# A helical minibinder against a putative pre-16S rRNA nuclease

The starting design, an 82-residue minibinder, lays two helices against a putative pre-16S rRNA nuclease from a Phycisphaerae bacterium.

Target: MLILAIDLGDKRTGLAVGDSTTGTVMPVEVLEVPRGPALLESLQNAVRDHGPERLVIGLPLNMDGSEGERAGICRAFGEALGSLVELPVCFQDERLSSEEANRRMARSGRTHGAKKKLRDALAACVVLEDYLRG

Starting binder: SKKEDIKKLKRLLKLWKKWSKIKFKKLDRAIKKYEKAIDNDDDDDEIEKAEEKIEDILEFLEYNTEQHPEQLEEVFEELKKQ

Predicted starting complex, target first:
Amino acid sequence: MLILAIDLGDKRTGLAVGDSTTGTVMPVEVLEVPRGPALLESLQNAVRDHGPERLVIGLPLNMDGSEGERAGICRAFGEALGSLVELPVCFQDERLSSEEANRRMARSGRTHGAKKKLRDALAACVVLEDYLRG
Amino acid sequence: SKKEDIKKLKRLLKLWKKWSKIKFKKLDRAIKKYEKAIDNDDDDDEIEKAEEKIEDILEFLEYNTEQHPEQLEEVFEELKKQ
Repeated sequence: MLILAIDLGDKRTGLAVGDSTTGTVMPVEVLEVPRGPALLESLQNAVRDHGPERLVIGLPLNMDGSEGERAGICRAFGEALGSLVELPVCFQDERLSSEEANRRMARSGRTHGAKKKLRDALAACVVLEDYLRG
Repeated sequence: SKKEDIKKLKRLLKLWKKWSKIKFKKLDRAIKKYEKAIDNDDDDDEIEKAEEKIEDILEFLEYNTEQHPEQLEEVFEELKKQ
């Protein structure tokens, strides 16, 4: 199953694609578009380009595991997107994705400050990998 | 089984080909926009934005090119164990 993972941010949204059969995950891009109709259009284009069968959206939980205002915003946006593109939407805990993305940047010899877009797409990779682990 | 691992290898190649095709298309469009910005004598901010777009795409291409041989090698090593 081909899956598109989305790590929603206020100004930047990270994308990754993966395959549940092989477990392979790759960073795709970062969309520098605020949440709203323009972001929905950009994501619709990404869905058309990659042809996923499911969407996985990072869910920004509080550290105690509870949902706050940001999680509610992500759920509402994800449901709207899923209806627009007619795909199933799953939500995945993203609490530690930024930490792991930073570690992968460091392992590849890349510093956080100069390469924020790759780091944000790697955070989406971490979300998708966690989803595939189950 | 070897058949299952060969299917996995083919799926990895298909995924990587699709990803690469999309990225090269976006790179081509980004280069054309940069050329147009230079030809139109756009201001420094617009030229810098076009440059950043190209640099971003090249960074993703570089990262995946570093990672891809490892992904293929892992599947191939599993295949050889059959």

Helix 1 follows the target's strands and loop from D19 to E29 and reaches its H50. Helix 2 lies between the target's P27 and its basic residues R110, K115 and K117.

All interfaces here are computer models, and their binding effects are predicted, not measured. Each mutant is built on the best design so far, the incumbent, and its mutations are kept only if it beats that design. Residues are the binder's unless assigned to the target.

## The central strand and its flanks

Would I22H, D56E and F60E count as affinity maturation? I22 rests on target D49 and H50, D56 pairs with target K117, and F60 covers target P27, V28, E29, K117, L118 and A121.

No, predicted affinity erodes. H22 adds hydrogen bonds and E56 keeps the salt bridge, but E60 touches only target E29. Placing a charge in this largely nonpolar site is the likely cost.

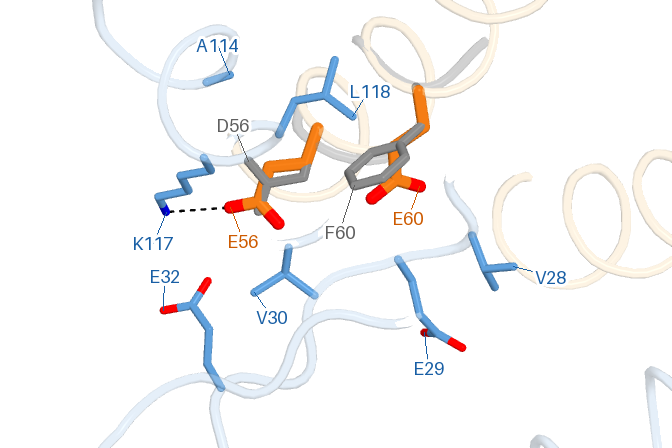
F60E and D56E near target E29 and K117, with old side chains gray, new ones orange and target residues blue. Only one of the repeated predictions is pictured each time, with dashes for its possible hydrogen bonds; a bond that most other predictions lack is treated as absent in the text.

Which way does binding move with R11E and Y63N? R11 forms a salt bridge with target D19, while Y63 lies against target P27, R110, L118 and L122.

Sharply downward, in the prediction. E11 loses the bridge and N63 retains only target L118. Either loss could matter.

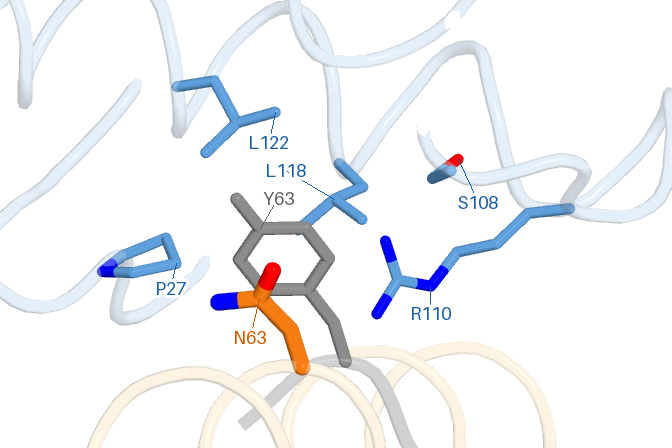
Y63N among target P27, R110, L118 and L122.

Do K18S and K23I make the binder less effective? The lysines hydrogen-bond to the target backbone at H50 and V28, respectively.

Yes, it is predicted to bind far less effectively. Both replacements only graze the target, probably because serine is too short and isoleucine's side chain cannot donate a hydrogen bond.

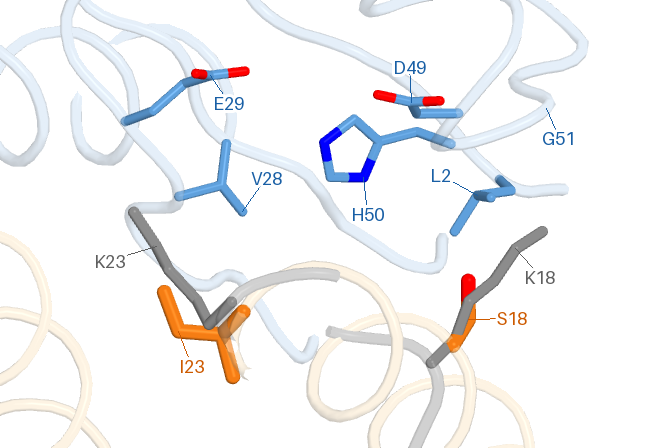
K18S and K23I beside target H50 and V28.

Do I22N, K26R and Q71K compromise binding? I22 contacts target D49 and H50, K26 pairs with target E29, and Q71 brushes target T24.

Yes, modelled binding is compromised. N22 hydrogen-bonds to target D49 and R26 keeps the bridge, but K18 loses its backbone bond, and K8 and L12 leave target T22. These indirect losses may outweigh the gains.

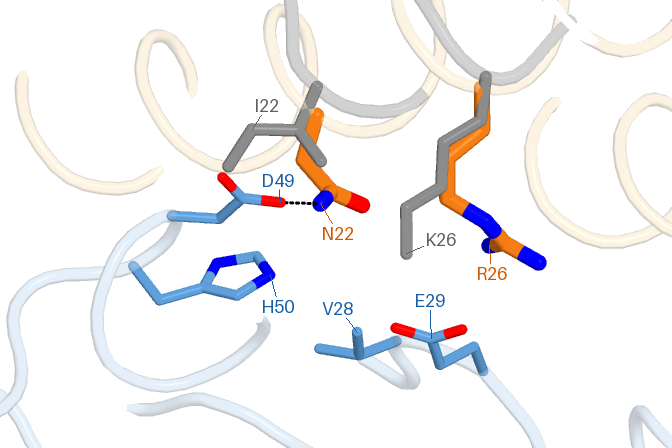
I22N and K26R near target E29, D49 and H50.

## The charged contacts and their neighbours

Would D56T with Q71I mature affinity? D56 bridges to target K117 but sits near the target's acidic E32, and Q71 hardly reaches target T24.

Yes, predicted affinity improves, and this mutant becomes the incumbent. T56 still leans on target K117, while I71 makes no steady contact. Relief of repulsion plausibly outweighs the lost bridge, though neither mutation is tested alone.

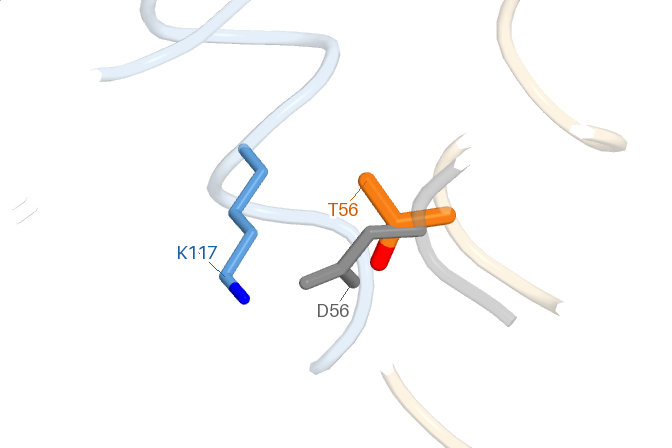
D56T beside target K117.

Where does binding go with K23I, K53Y and N64V? K23 bonds to the backbone of target V28, K53 has no stable partner, and N64 touches target M26.

Predicted binding goes down. Y53 gains a hydrogen bond to target E29 and V64 reaches target P27, but these apparently cannot offset the backbone bond lost at position 23.

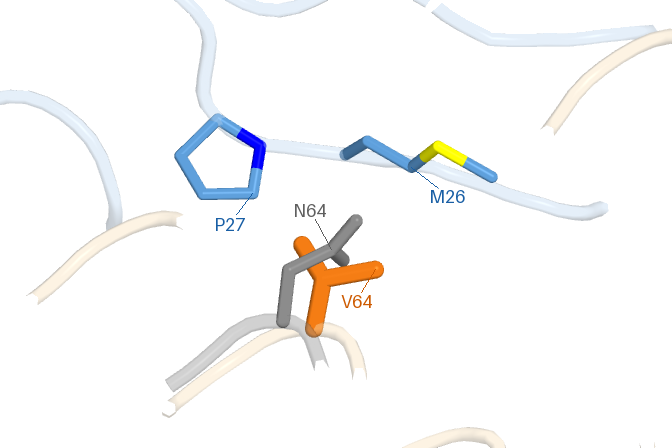
N64V against target M26 and P27.

Do E59N and Q67E leave the binder less effective? E59 forms salt bridges with target R110 and K115, whereas Q67 has no lasting contact.

Yes, computed binding is much weaker. E67 finds target R107, but N59 gives up its bridges, suggesting that a new charge pair elsewhere is no substitute.

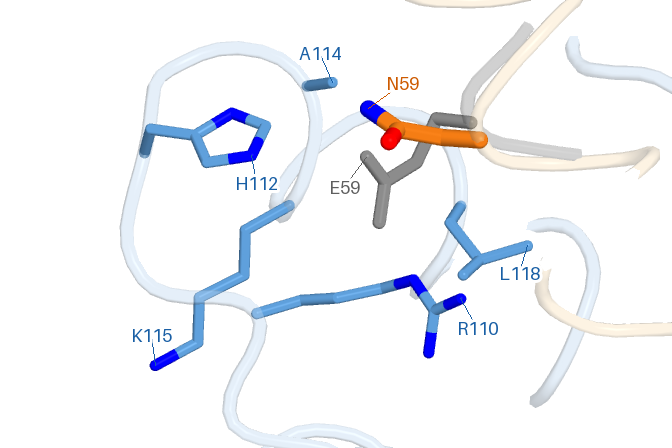
E59N near target R110, K115 and L118.

Is binding compromised by R11D and E62K? R11 pairs with target D19, and E62 with target R110.

Yes, it is expected to suffer. Both bridges disappear, and D11 faces the like charge of target D19. Either charge reversal could be responsible.

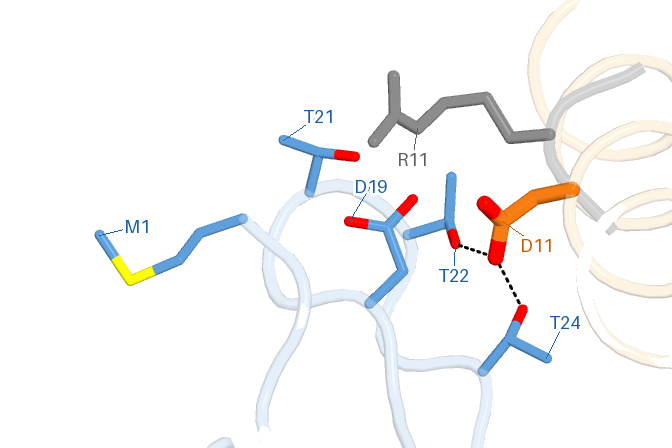
R11D near target D19, T21 and T22.

Do L15K, T56D and Y63E improve binding, or are they a liability? L15 rests on target G18, T24 and M26, T56 on target K117, and Y63 on a patch including target L118 and L122.

They are a severe predicted liability. The mutant cannot be placed reliably, so its contacts are unknown. Charging two side chains that cover nonpolar surface is a plausible cause.

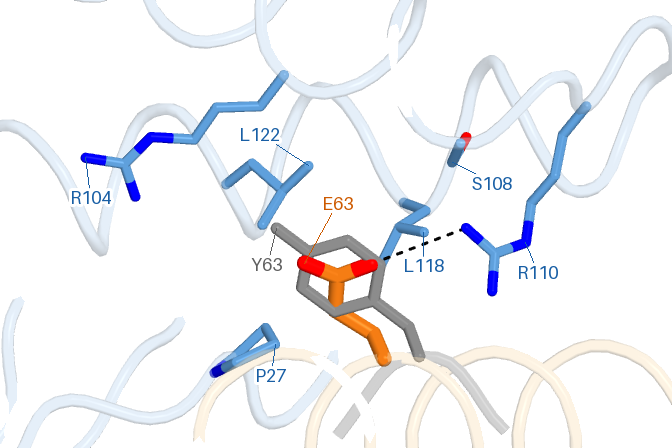
Y63E with target P27, R110, L118 and L122.

## The nonpolar patch around target P27

Are I22T, K23L and F60I affinity-maturing? I22 meets target D49 and H50, K23 bonds to target V28, and F60 spans the target's P27 strand and K117 helix.

No, modelled affinity falls. The threonine keeps its predecessor's partners, and I60 holds the strand but releases target K117 and A121. L23 cannot make the backbone bond, which may be the main cost.

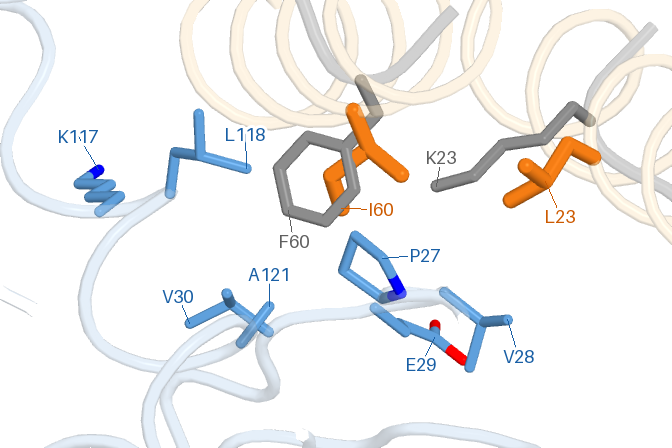
F60I and K23L near target P27, V28 and E29.

In which direction do L12M, F60L and N64S move binding? L12 touches target T24, F60 fills the central patch, and N64 touches target M26.

Downward, by prediction. M12 shifts to target T22, L60 retains only target P27, and S64 scarcely makes contact. Thinner central packing probably contributes.

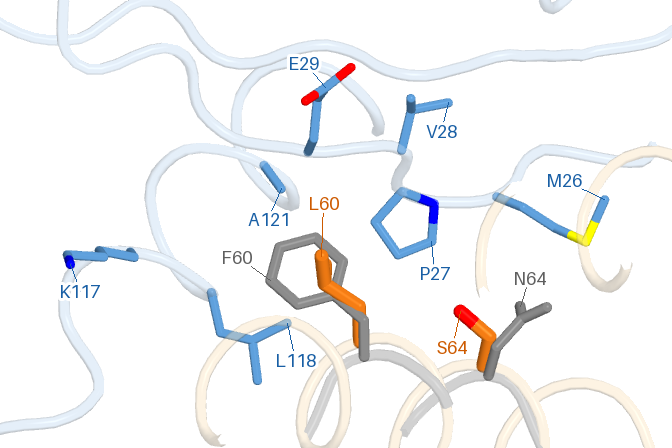
F60L and N64S around target M26 and P27.

Do R11A, I22M and F60M render the binder less effective? R11 bridges to target D19, I22 lies on target D49 and H50, and F60 reaches from target P27 to A121.

Yes, far less effective in the model. M22 preserves its contacts, but A11 forfeits the bridge and M60 loses target P27, K117 and A121. The two losses may compound.

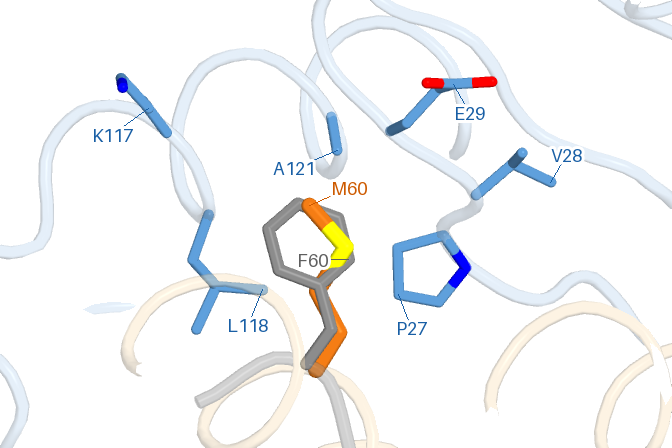
F60M among target P27, V28, L118 and A121.

Would K18Q, K23Q and E62K compromise binding? The lysines bond to the target backbone at H50 and V28, and E62 pairs with target R110.

Yes, predicted binding weakens. The glutamines keep the hydrogen bonds with less packing, while K62 puts a positive charge beside target R110, a likely penalty.

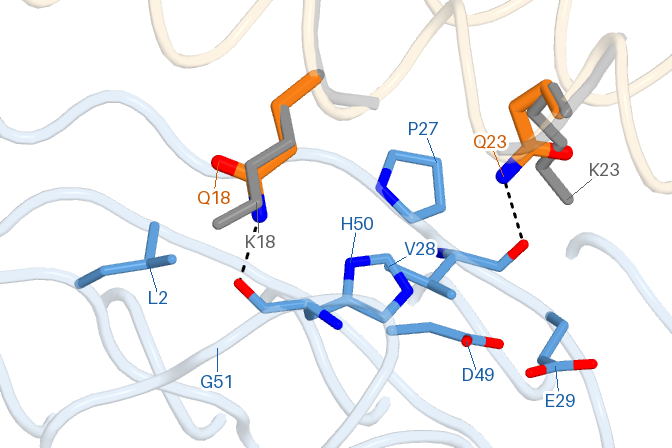
K18Q and K23Q beside target H50 and V28.

Are I22Q, F60D and Y63S an improvement or a liability? I22 sits on target D49 and H50, and both aromatic rings contact target P27 and L118.

They are a major liability for computed binding. No dependable pose emerges, perhaps because small polar groups cannot replace the rings' nonpolar surface.

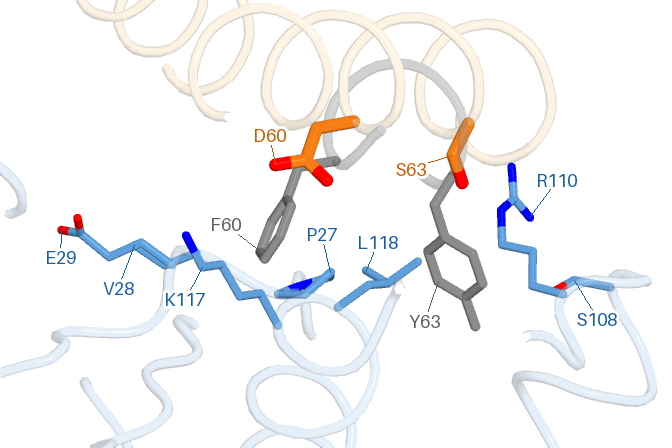
F60D and Y63S, laid onto the incumbent's pose, near target P27, R110 and L118.

## The edges at target H50 and R110

Would K18E, E62Y and E66L mature affinity? K18 bonds to the backbone of target H50, and both glutamates pair with target R110.

No, predicted affinity erodes badly. None of the replacements holds a steady contact, consistent with removing a hydrogen-bond donor at one edge and complementary charges at the other.

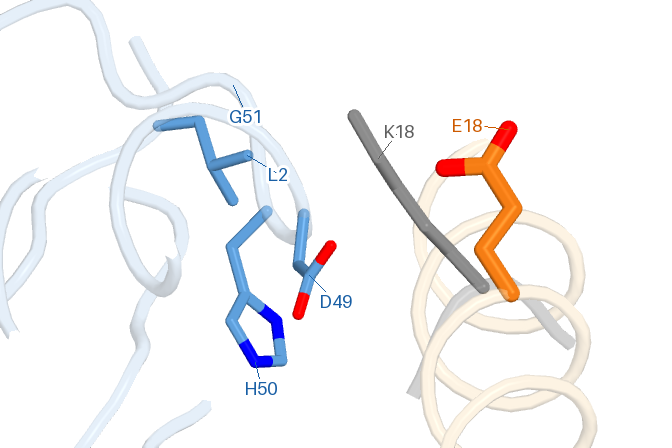
K18E near target D49, H50 and G51.

Which way do K18A and E66P take binding? K18 engages target H50, and E66 bridges to target R110.

Steeply downward, the model predicts. Both contacts vanish, and proline may also distort helix 2.

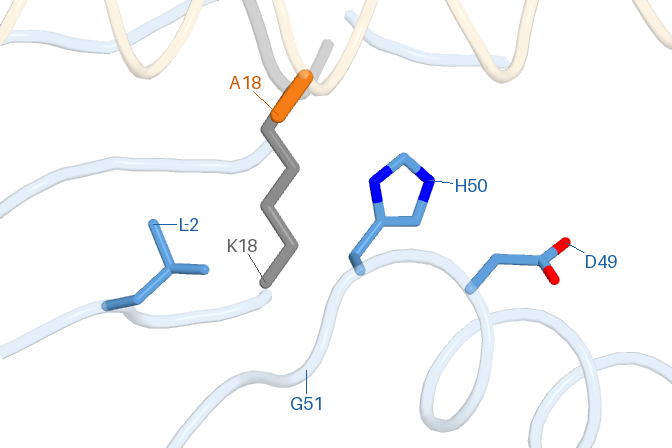
K18A near target D49, H50 and G51.

## The target strand from T24 to E29

Do K53Y, F60I and H68F make the binder less effective? K53 has no steady partner, F60 occupies the central patch, and H68 touches target M26.

No, it is predicted to bind more effectively and becomes the incumbent. I60 holds target P27, V28, E29 and A121, F68 covers target T24 and M26, and Y53 makes no stable contact. The added nonpolar packing at 68 may help, but no mutation is isolated, and F60I also appears in an earlier losing mutant.

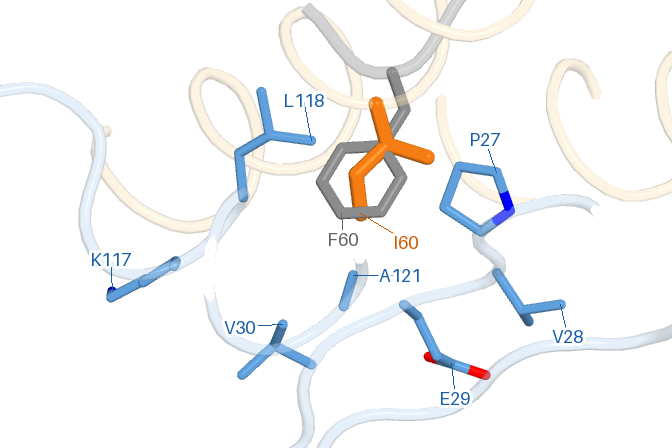
F60I among target P27, V28, E29 and A121.

Do K26I and N64V compromise binding? K26 bridges to target E29, and N64 rests on target M26 and P27.

Yes, expected binding declines. Both replacements keep their packing, but the bridge is gone, as are the bonds from K18 and W19 to the target backbone. These polar losses probably explain the decline.

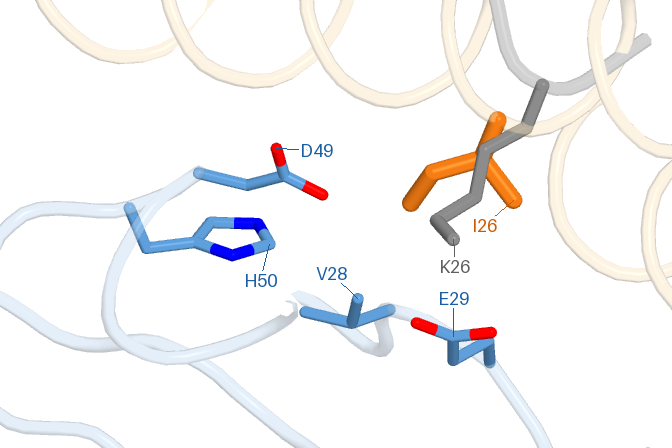
K26I beside target V28 and E29.

## The whole interface

The best design carries K53Y, D56T, F60I, H68F and Q71I. Its interface is confidently modelled, and its predicted binding is far better than the starting design's.

Final binder: SKKEDIKKLKRLLKLWKKWSKIKFKKLDRAIKKYEKAIDNDDDDDEIEKAEEYIETILEILEYNTEQFPEILEEVFEELKKQ

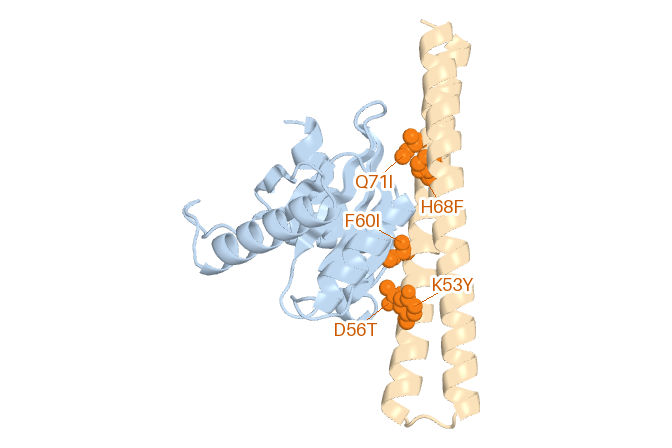
The final complex, with the target pale blue, the binder pale orange and mutated side chains as orange spheres.

What does this target want from a binder? Because the mutations come in groups, each position's role is inferred. The predictions favor a nonpolar centre: isoleucine or phenylalanine at 60 over the target's P27 strand, tyrosine at 63 against target L118 and L122, and perhaps phenylalanine at 68 on target M26.

Around it they favor matched charges: R11 for target D19, K26 for target E29, and glutamates at 59, 62 and 66 for target R110. Long hydrogen-bond donors at 18 and 23 suit the target's exposed backbone, and neutral threonine at 56 suits the mixed charges of target E32 and K117.

They disfavor charged or small polar residues at 60 and 63, reversing or removing those matched charges, and side chains at 18 or 23 that cannot bond to the target backbone.